# A minibinder against a bacterial DUF3052 domain-containing protein

We start with a helical minibinder of 73 residues, which lays its first three helices against a bacterial DUF3052 domain-containing protein.

Target sequence: MHPLLRKLNVKGHSRLVALAAPPELGPTLEAMKPELLVRTRLGAREELVLVFVRRGADIEARAAEVVAAIADDALMWWAYPKKSSRRYQTDIGRDEGWQVLGAMGFEPVRQIAIDEDWSAVRFRRAEAIKSMTRDPSRAMSELGRARVAAKKASVKKASAKKASAKKASAKKASAKRPRVK

Starting design: SRFAYYMLAEFTPDELVEDVVDLGPELLQPVLSKYLTPEERKYYKEVTSKPKKKVTEEEKERLRELIEKVKKQ

Here is the predicted structure of the unmutated complex.
């Protein structure tokens, strides 16, 4: 298996959609073709995508179409330039530029290096992550509580703005539906 | 801060060593800095700031031990 496919956690996938790949990655993509189909356009219910972006505006422009095209819990990878790249300038960082994916319910779960110029981050829906956050360490549980408190403060700020829009009452009715006894 | 916590929770020490060697110290530093001693933090930063090719197997094993220590906290 090609080393990059292994890093991307490819396991029996038959198809990769590589969006906006830079020309210098052409040989890398060619080397993958004995193992799977490589495409440059989204179909429907894609299980493996690698989206190349250079600036935060590129993420904003593509997020909706990519998320609409992927299957549940797909391998959705976003490649962006390393700060050390001599070829590419970027305003994207490890913690910068990803707000649109966060607003759509996705969180980063893995980062890899593709080459000297490119890094990639995998995003998953938050609900998929919950089943994976078994923490054998008490420190991770304590840090999880701190994270929840920070999220609560952020939600409270958003709820204060929403009070004039009355959207909270609709959400409140939905939130009152008991799912678990 | 949330990213480093997810990485530490989801992946094994061996996987995380390969990631920090390849991507540099900032990947896990927000969480590791809270639980490592000053000497351990210096070692972590020095080793993970090297070119990947210059990191020895002994250095990788020590990084693994530090990550295991933090995961047990």
């Amino acid at each position: 298996m090609h080393p990059l496919l292994r890093k991307l956690n490819v396991k029996g996938h038959s198809r990769l959609v590589a969006l906006a790949a830079p020309p210098e990655l052409g040989p890398t993509l060619e080397a993958m073709k004995p193992e799977l189909l490589v495409r440059t356009r989204l179909g429907a219910r894609e299980e493996l995508v690698l989206v190349f972006v250079r600036r935060g505006a590129d993420i904003e422009a593509r997020a909706a179409e990519v998320v609409a095209a992927i299957a549940d819990d797909a391998l959705m990878w976003w490649a962006y330039p390393k700060k050390s790249s001599r070829r590419y300038q970027t305003d994207i960082g490890r913690d910068e530029g990803w707000q649109v994916l966060g607003a759509m319910g996705f969180e980063p779960v893995r980062q890899i290096a593709i080459d000297e110029d490119w890094s990639a981050v995998r995003f998953r829906r938050a609900e998929a992550i919950k089943s994976m956050t078994r923490d054998p360490s008490r420190a991770m549980s304590e840090l999880g509580r701190a994270r929840v408190a920070a999220k609560k403060a952020s939600v409270k700020k958003a709820s204060a703005k929403k009070a004039s829009a009355k959207k909270a009452s609709a959400k409140k009715a939905s939130a009152k539906r008991p799912r678990v006894k | 801060s949330r990213f480093a916590y997810y990485m530490l929770a989801e992946f094994t020490p061996d996987e995380l060593v390969e990631d920090v060697v390849d991507l540099g110290p900032e990947l896990l530093q927000p969480v590791l800095s809270k639980y490592l001693t000053p000497e351990e933090r210096k070692y972590y930063k020095e080793v993970t700031s090297k070119p990947k090719k210059k990191v020895t197997e002994e250095e990788k094993e020590r990084l693994r031990e530090l990550i295991e220590k933090v995961k047990k906290q």

The binder's Phe3, Met7, Phe11, Leu23 and Leu27 cover a target strand running from Pro108 to Ala113. Its Asp19 and Asp22 form salt bridges with the target's Arg110 and Lys7, respectively. All the structures and effects we discuss are computational predictions rather than measurements.

## Tyr5Val and Tyr35Ile

Here's the takeaway for Tyr5Val with Tyr35Ile: predicted binding deteriorates. In the starting design, Tyr5 rests on the target's Met140, while Tyr35 has no stable partner. The variant cannot be placed reliably, and we cannot separate the two substitutions.

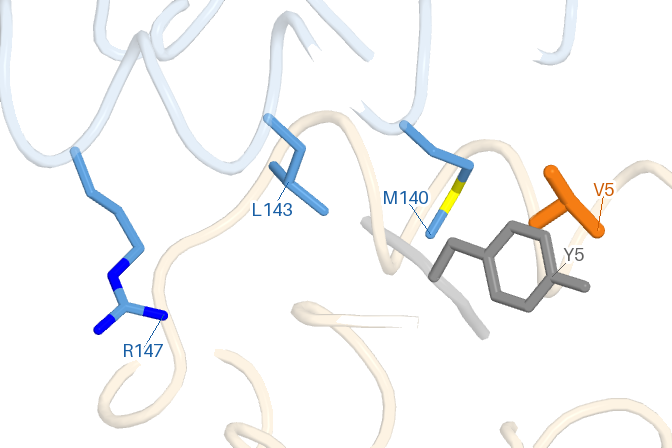
Tyr5Val near target Met140, Leu143 and Arg147, with the old side chain gray, the new one orange and target residues blue. Each close-up shows one of several predicted models, with close polar atoms joined by dashes; some don't hold up in repeat predictions, and the text doesn't count them.

## Asp22Pro and Lys71Glu

With Asp22Pro and Lys71Glu, the interface is likely worse than that of the running best. Proline removes the charge that pairs with target Lys7 and may distort helix 2, while Lys71 only grazes target Met140 to begin with. The new pose is uncertain.

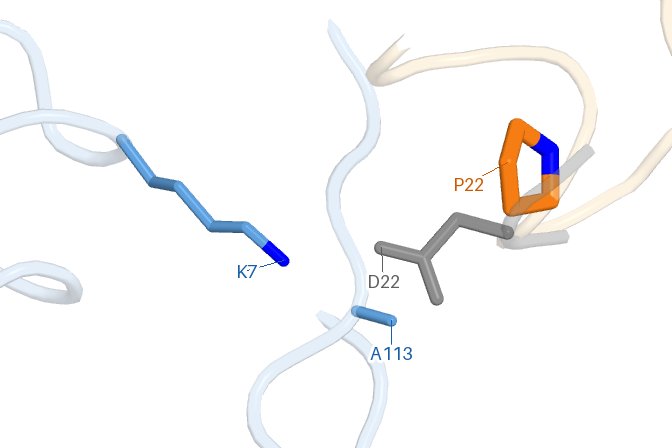
Asp22Pro, overlaid on the earlier pose, beside target Lys7 and Ala113.

## Phe11Ser

Introducing Phe11Ser is predicted to raise binding greatly. This loop phenylalanine lies against target Arg110, whereas serine only brushes it and Val109. The binder shifts: Tyr5 leaves target Met140, but Tyr6 and Glu10 settle onto target Val109, and Glu15 onto Arg110. Removing the ring plausibly allows a better overall fit. We carry Ser11 forward.

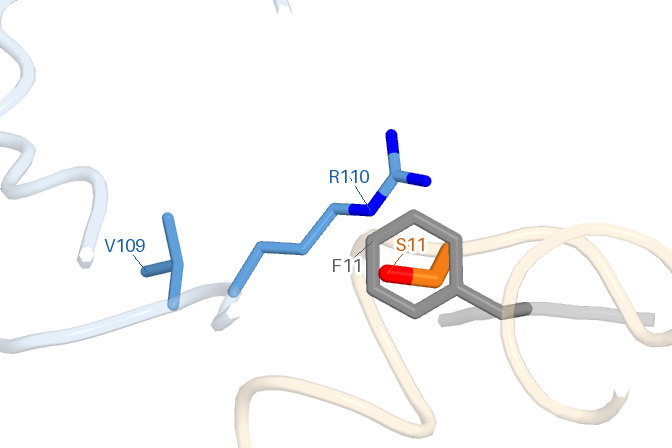
Phe11Ser beside target Val109 and Arg110.

## Glu15Tyr and Lys72Tyr

The takeaway for Glu15Tyr with Lys72Tyr: modelled binding deteriorates sharply. Glu15, in helix 2, forms a salt bridge with target Arg110 that neutral tyrosine cannot replace; Lys72 has no lasting contact. We might suspect the lost charge, but no dependable pose emerges.

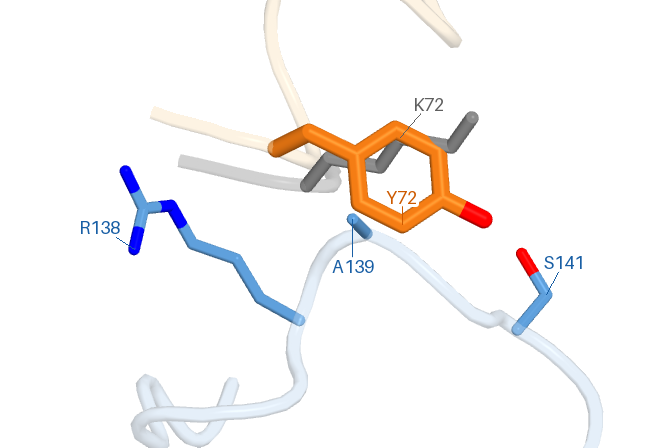
Lys72Tyr, overlaid on the earlier pose, near target Arg138, Ala139 and Ser141.

## Leu23Pro

For Leu23Pro, the interface is likely far worse than that of the running best. Leu23 nestles against the target's Gln111, Ile112 and Ala113. Proline has less reach and lacks a backbone hydrogen bond donor, so both packing and helix 2 may suffer, though the variant's placement is unresolved.

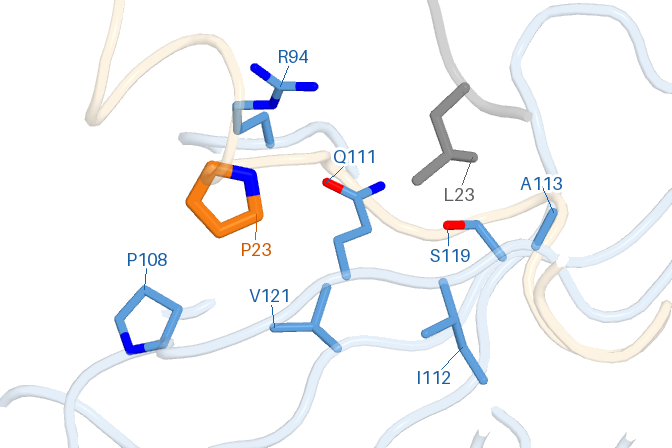
Leu23Pro, overlaid on the earlier pose, near target Gln111, Ile112 and Ala113.

## Glu10Tyr

Introducing Glu10Tyr is expected to lower binding steeply. From helix 1, Glu10 makes a salt bridge with target Arg124 and a hydrogen bond to the backbone of target Lys130. Tyrosine, in a shifted pose, touches target Val109, Ile129 and Met132 but makes neither bond. Packing apparently cannot compensate.

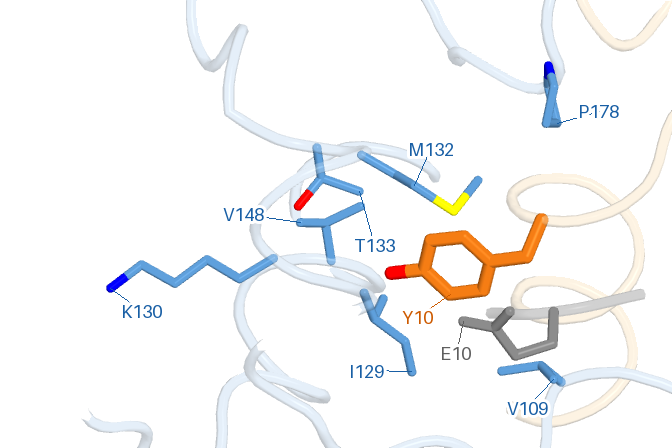
Glu10Tyr among target Val109, Ile129, Lys130 and Met132.

## Lys34Leu and Lys54Asp

Here's the result for Lys34Leu with Lys54Asp: predicted binding improves. Neither lysine holds a steady target contact. As the pose adjusts, Leu34 in helix 3 meets target Leu143, a natural hydrophobic pairing, while Asp54 in its loop finds no partner. We cannot credit either alone, and both join Ser11 in the running best.

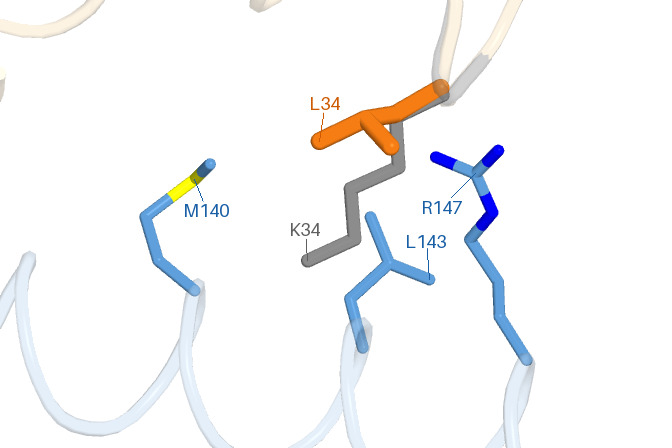
Lys34Leu near target Met140, Leu143 and Arg147, with the old binder overlaid on the new pose.

## Tyr6Met and Leu27Gln

Tyr6Met with Leu27Gln likely gives a much poorer interface than the running best. Met6 keeps target Val109 and Ile129 but loses Glu107, and polar Gln27 only skims target Gln111, where leucine packs. The binder moves, and its Glu10 loses the hydrogen bond to target Lys130. Any of these could contribute.

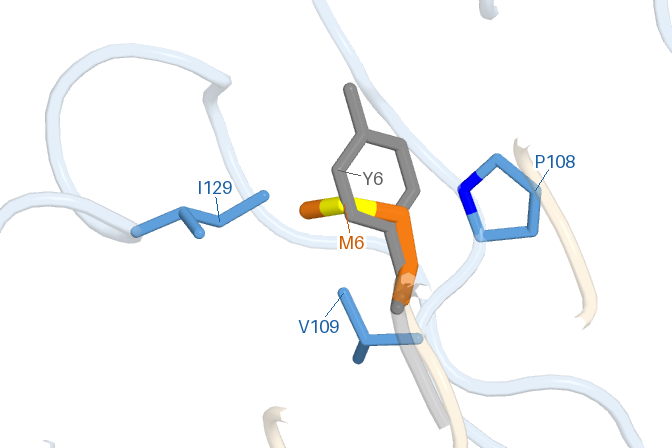
Tyr6Met near target Pro108, Val109 and Ile129, with the old binder overlaid on the new pose.

## Met7Tyr and Glu10Arg

Introducing Met7Tyr and Glu10Arg is predicted to lower binding severely. Met7 leans on target Arg110, where a ring may be awkward, and Arg10 puts a positive charge where glutamate pairs with target Arg124. Repulsion is plausible, but we have no trustworthy pose to check.

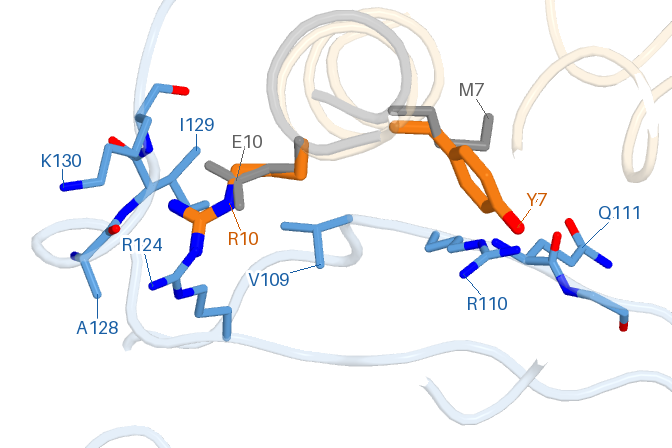
Met7Tyr and Glu10Arg, overlaid on the earlier pose, near target Arg110, Arg124 and Lys130.

## Tyr6Ile

The takeaway for Tyr6Ile: computed binding holds steady. Isoleucine keeps target Val109 and trades Glu107 and Ile129 for Met132. The binder's Glu10 loses its Val109 contact and Lys130 hydrogen bond but gains bonds to target Ser131, which may compensate. The ring seems dispensable, though the running best keeps Tyr6.

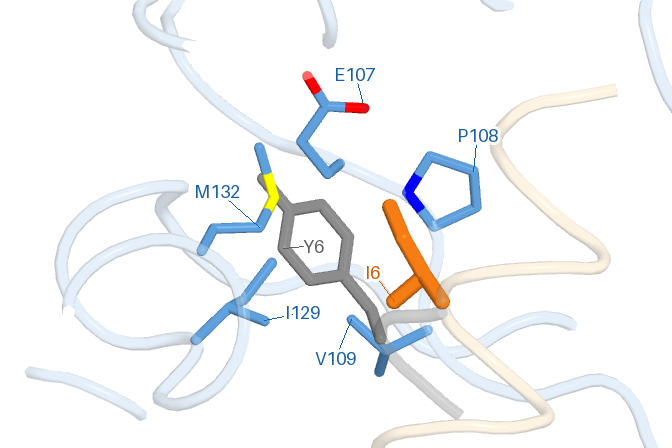
Tyr6Ile among target Glu107, Val109, Ile129 and Met132.

## Leu34Ile

For Leu34Ile, the interface is likely about equal to that of the running best. The pose shifts, and isoleucine lacks leucine's steady contact with target Leu143. That cautions us against attributing the earlier gain to this contact. Leu34 stays.

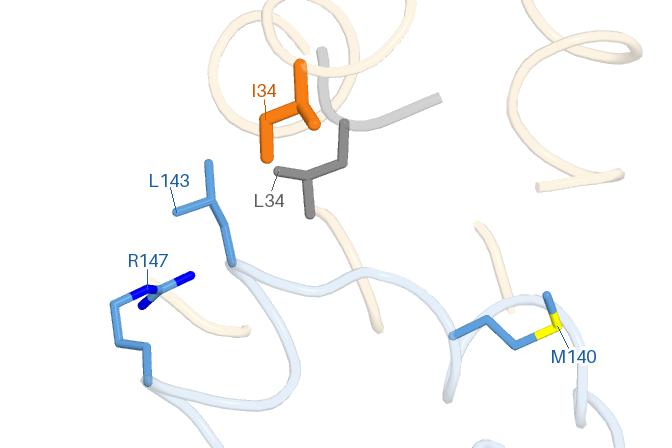
Leu34Ile near target Met140, Leu143 and Arg147.

## Ser11His

Introducing Ser11His is expected to weaken binding greatly. Histidine presses on target Arg110, which serine hardly reaches. The binder's Phe3 loses target Val121, and its Glu10 loses target Val109 and Ile129. As with phenylalanine, a ring here seems to force a poorer fit.

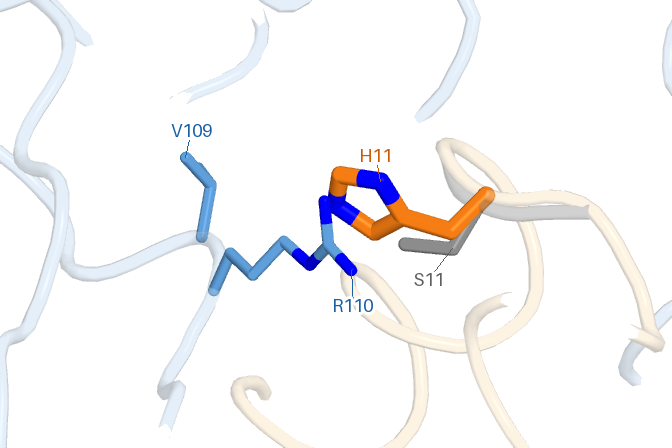
Ser11His beside target Val109 and Arg110, with the old binder overlaid on the new pose.

## Ala4Lys

Here's the result for Ala4Lys: predicted binding is essentially unchanged. Alanine has no steady partner, while lysine approaches the similarly charged target Arg94, and the binder's Glu26 loses its backbone hydrogen bond to that residue. Both changes appear tolerable, but Ala4 stays.

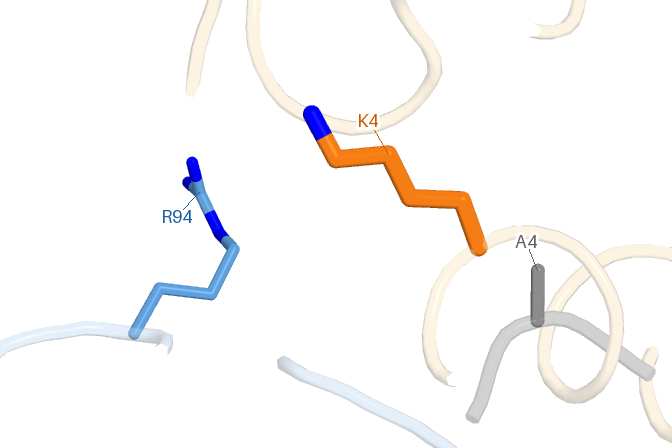
Ala4Lys beside target Arg94.

## Tyr5Phe

With Tyr5Phe, the interface is likely on a par with the running best, in which Tyr5 again touches target Met140. Phenylalanine keeps that contact and adds Met132, suggesting that the hydroxyl matters little. The substitution is not carried forward.

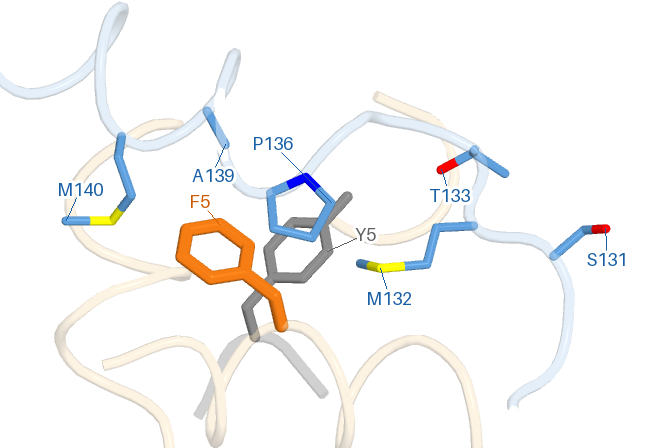
Tyr5Phe near target Met132 and Met140.

## Glu15Thr

Introducing Glu15Thr is predicted to lower binding sharply. Short, neutral threonine scarcely reaches target Arg110, so the salt bridge disappears. The binder repositions, and its Glu10 loses target Ile129 and the hydrogen bond to Lys130. This single substitution suggests that Glu15 helps anchor the wider interface.

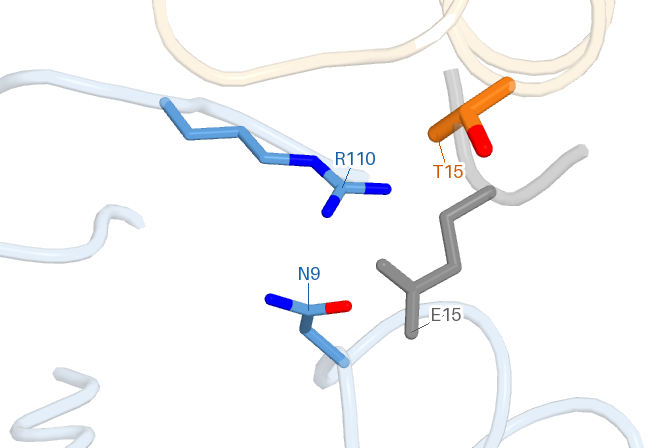
Glu15Thr near target Asn9 and Arg110.

## Phe3Trp and Leu27Val

The takeaway for Phe3Trp with Leu27Val: modelled binding deteriorates. Tryptophan reaches target Trp98 and hydrogen bonds to the backbone of target Arg94, but gives up Val109 and Arg110. The smaller Val27 only grazes target Gln111. New contacts from the binder's Tyr5 and Met7 apparently fall short, and either substitution could be responsible.

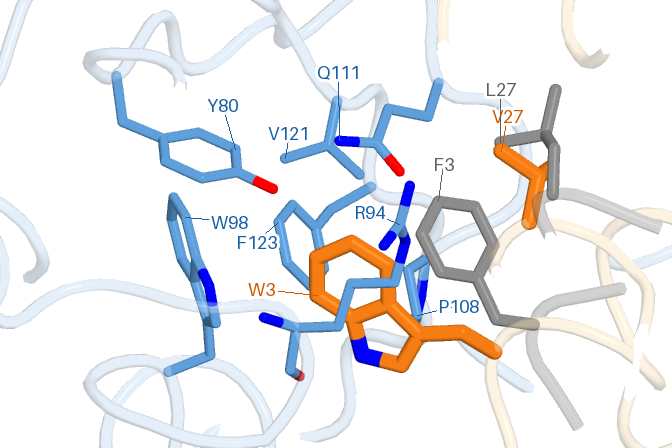
Phe3Trp and Leu27Val among target Arg94, Trp98, Pro108, Gln111 and Val121.

## Lys71Ser

For Lys71Ser, the interface likely matches that of the running best. Neither side chain in helix 5 engages the target steadily. The pose shifts, and the binder's Glu26 again loses its bond to target Arg94 at little apparent cost. Lys71 stays.

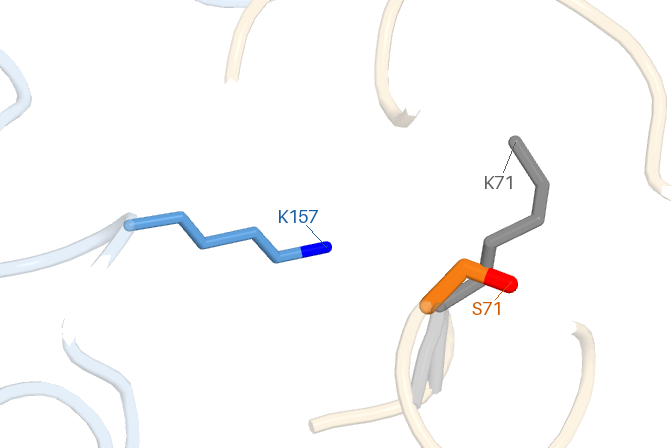
Lys71Ser near target Lys157, with the old binder overlaid on the new pose.

## Met7Leu

Introducing Met7Leu is expected to lower binding. Both side chains rest on target Arg110, so that contact doesn't explain the difference. Branched leucine may fit less easily than flexible methionine: the binder shifts, and its Phe3 trades target Val121 for Gln111. Met7 stays.

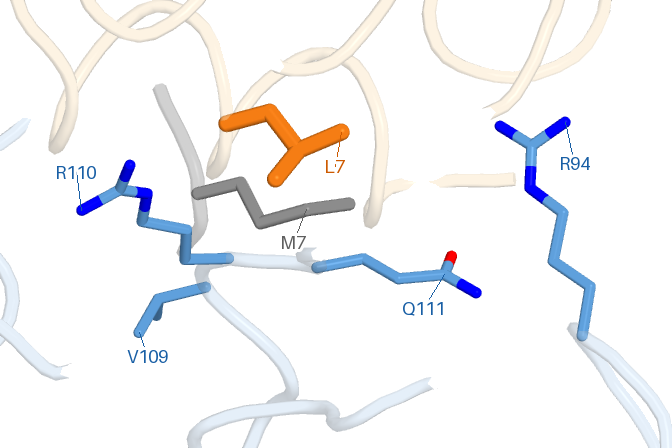
Met7Leu near target Val109, Arg110 and Gln111.

## Phe11Ser, Lys34Leu and Lys54Asp together

The best design overall carries these three substitutions. Its interface is modelled with confidence, and its predicted binding is far better than that of the starting design.

Final design: SRFAYYMLAESTPDELVEDVVDLGPELLQPVLSLYLTPEERKYYKEVTSKPKKDVTEEEKERLRELIEKVKKQ

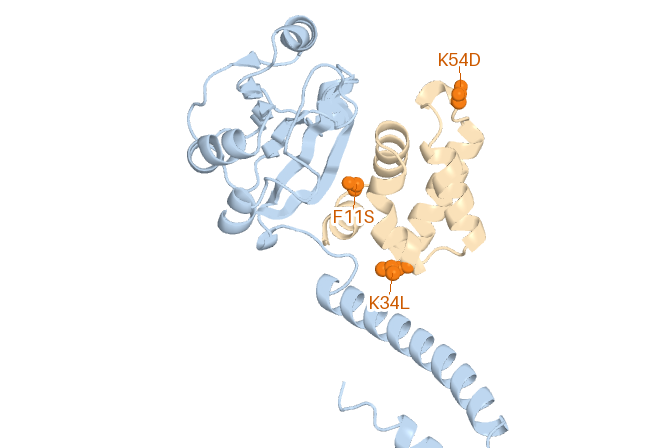
The final complex, with the target pale blue, the binder pale orange and side chains that differ from the start as orange spheres.

So what does this target want? The predictions favor acidic side chains facing its basic ones, above all the binder's Glu10 at target Arg124 and Glu15 at target Arg110. The binder's Glu18, Asp19 and Asp22 add salt bridges, though no trial isolates them.

They also favor hydrophobic cover over the target's strand from the binder's Phe3, Met7, Leu23 and Leu27, with methionine preferred to leucine at position 7. The evidence for positions 3 and 27 comes only from paired substitutions. Binder position 11 does best with small serine, while positions 4, 5, 6, 34 and 71 tolerate the single substitutions tried.

On the binder, the predictions argue against a ring at position 11, proline in helix 2, and giving up the negative charge at position 10 or 15.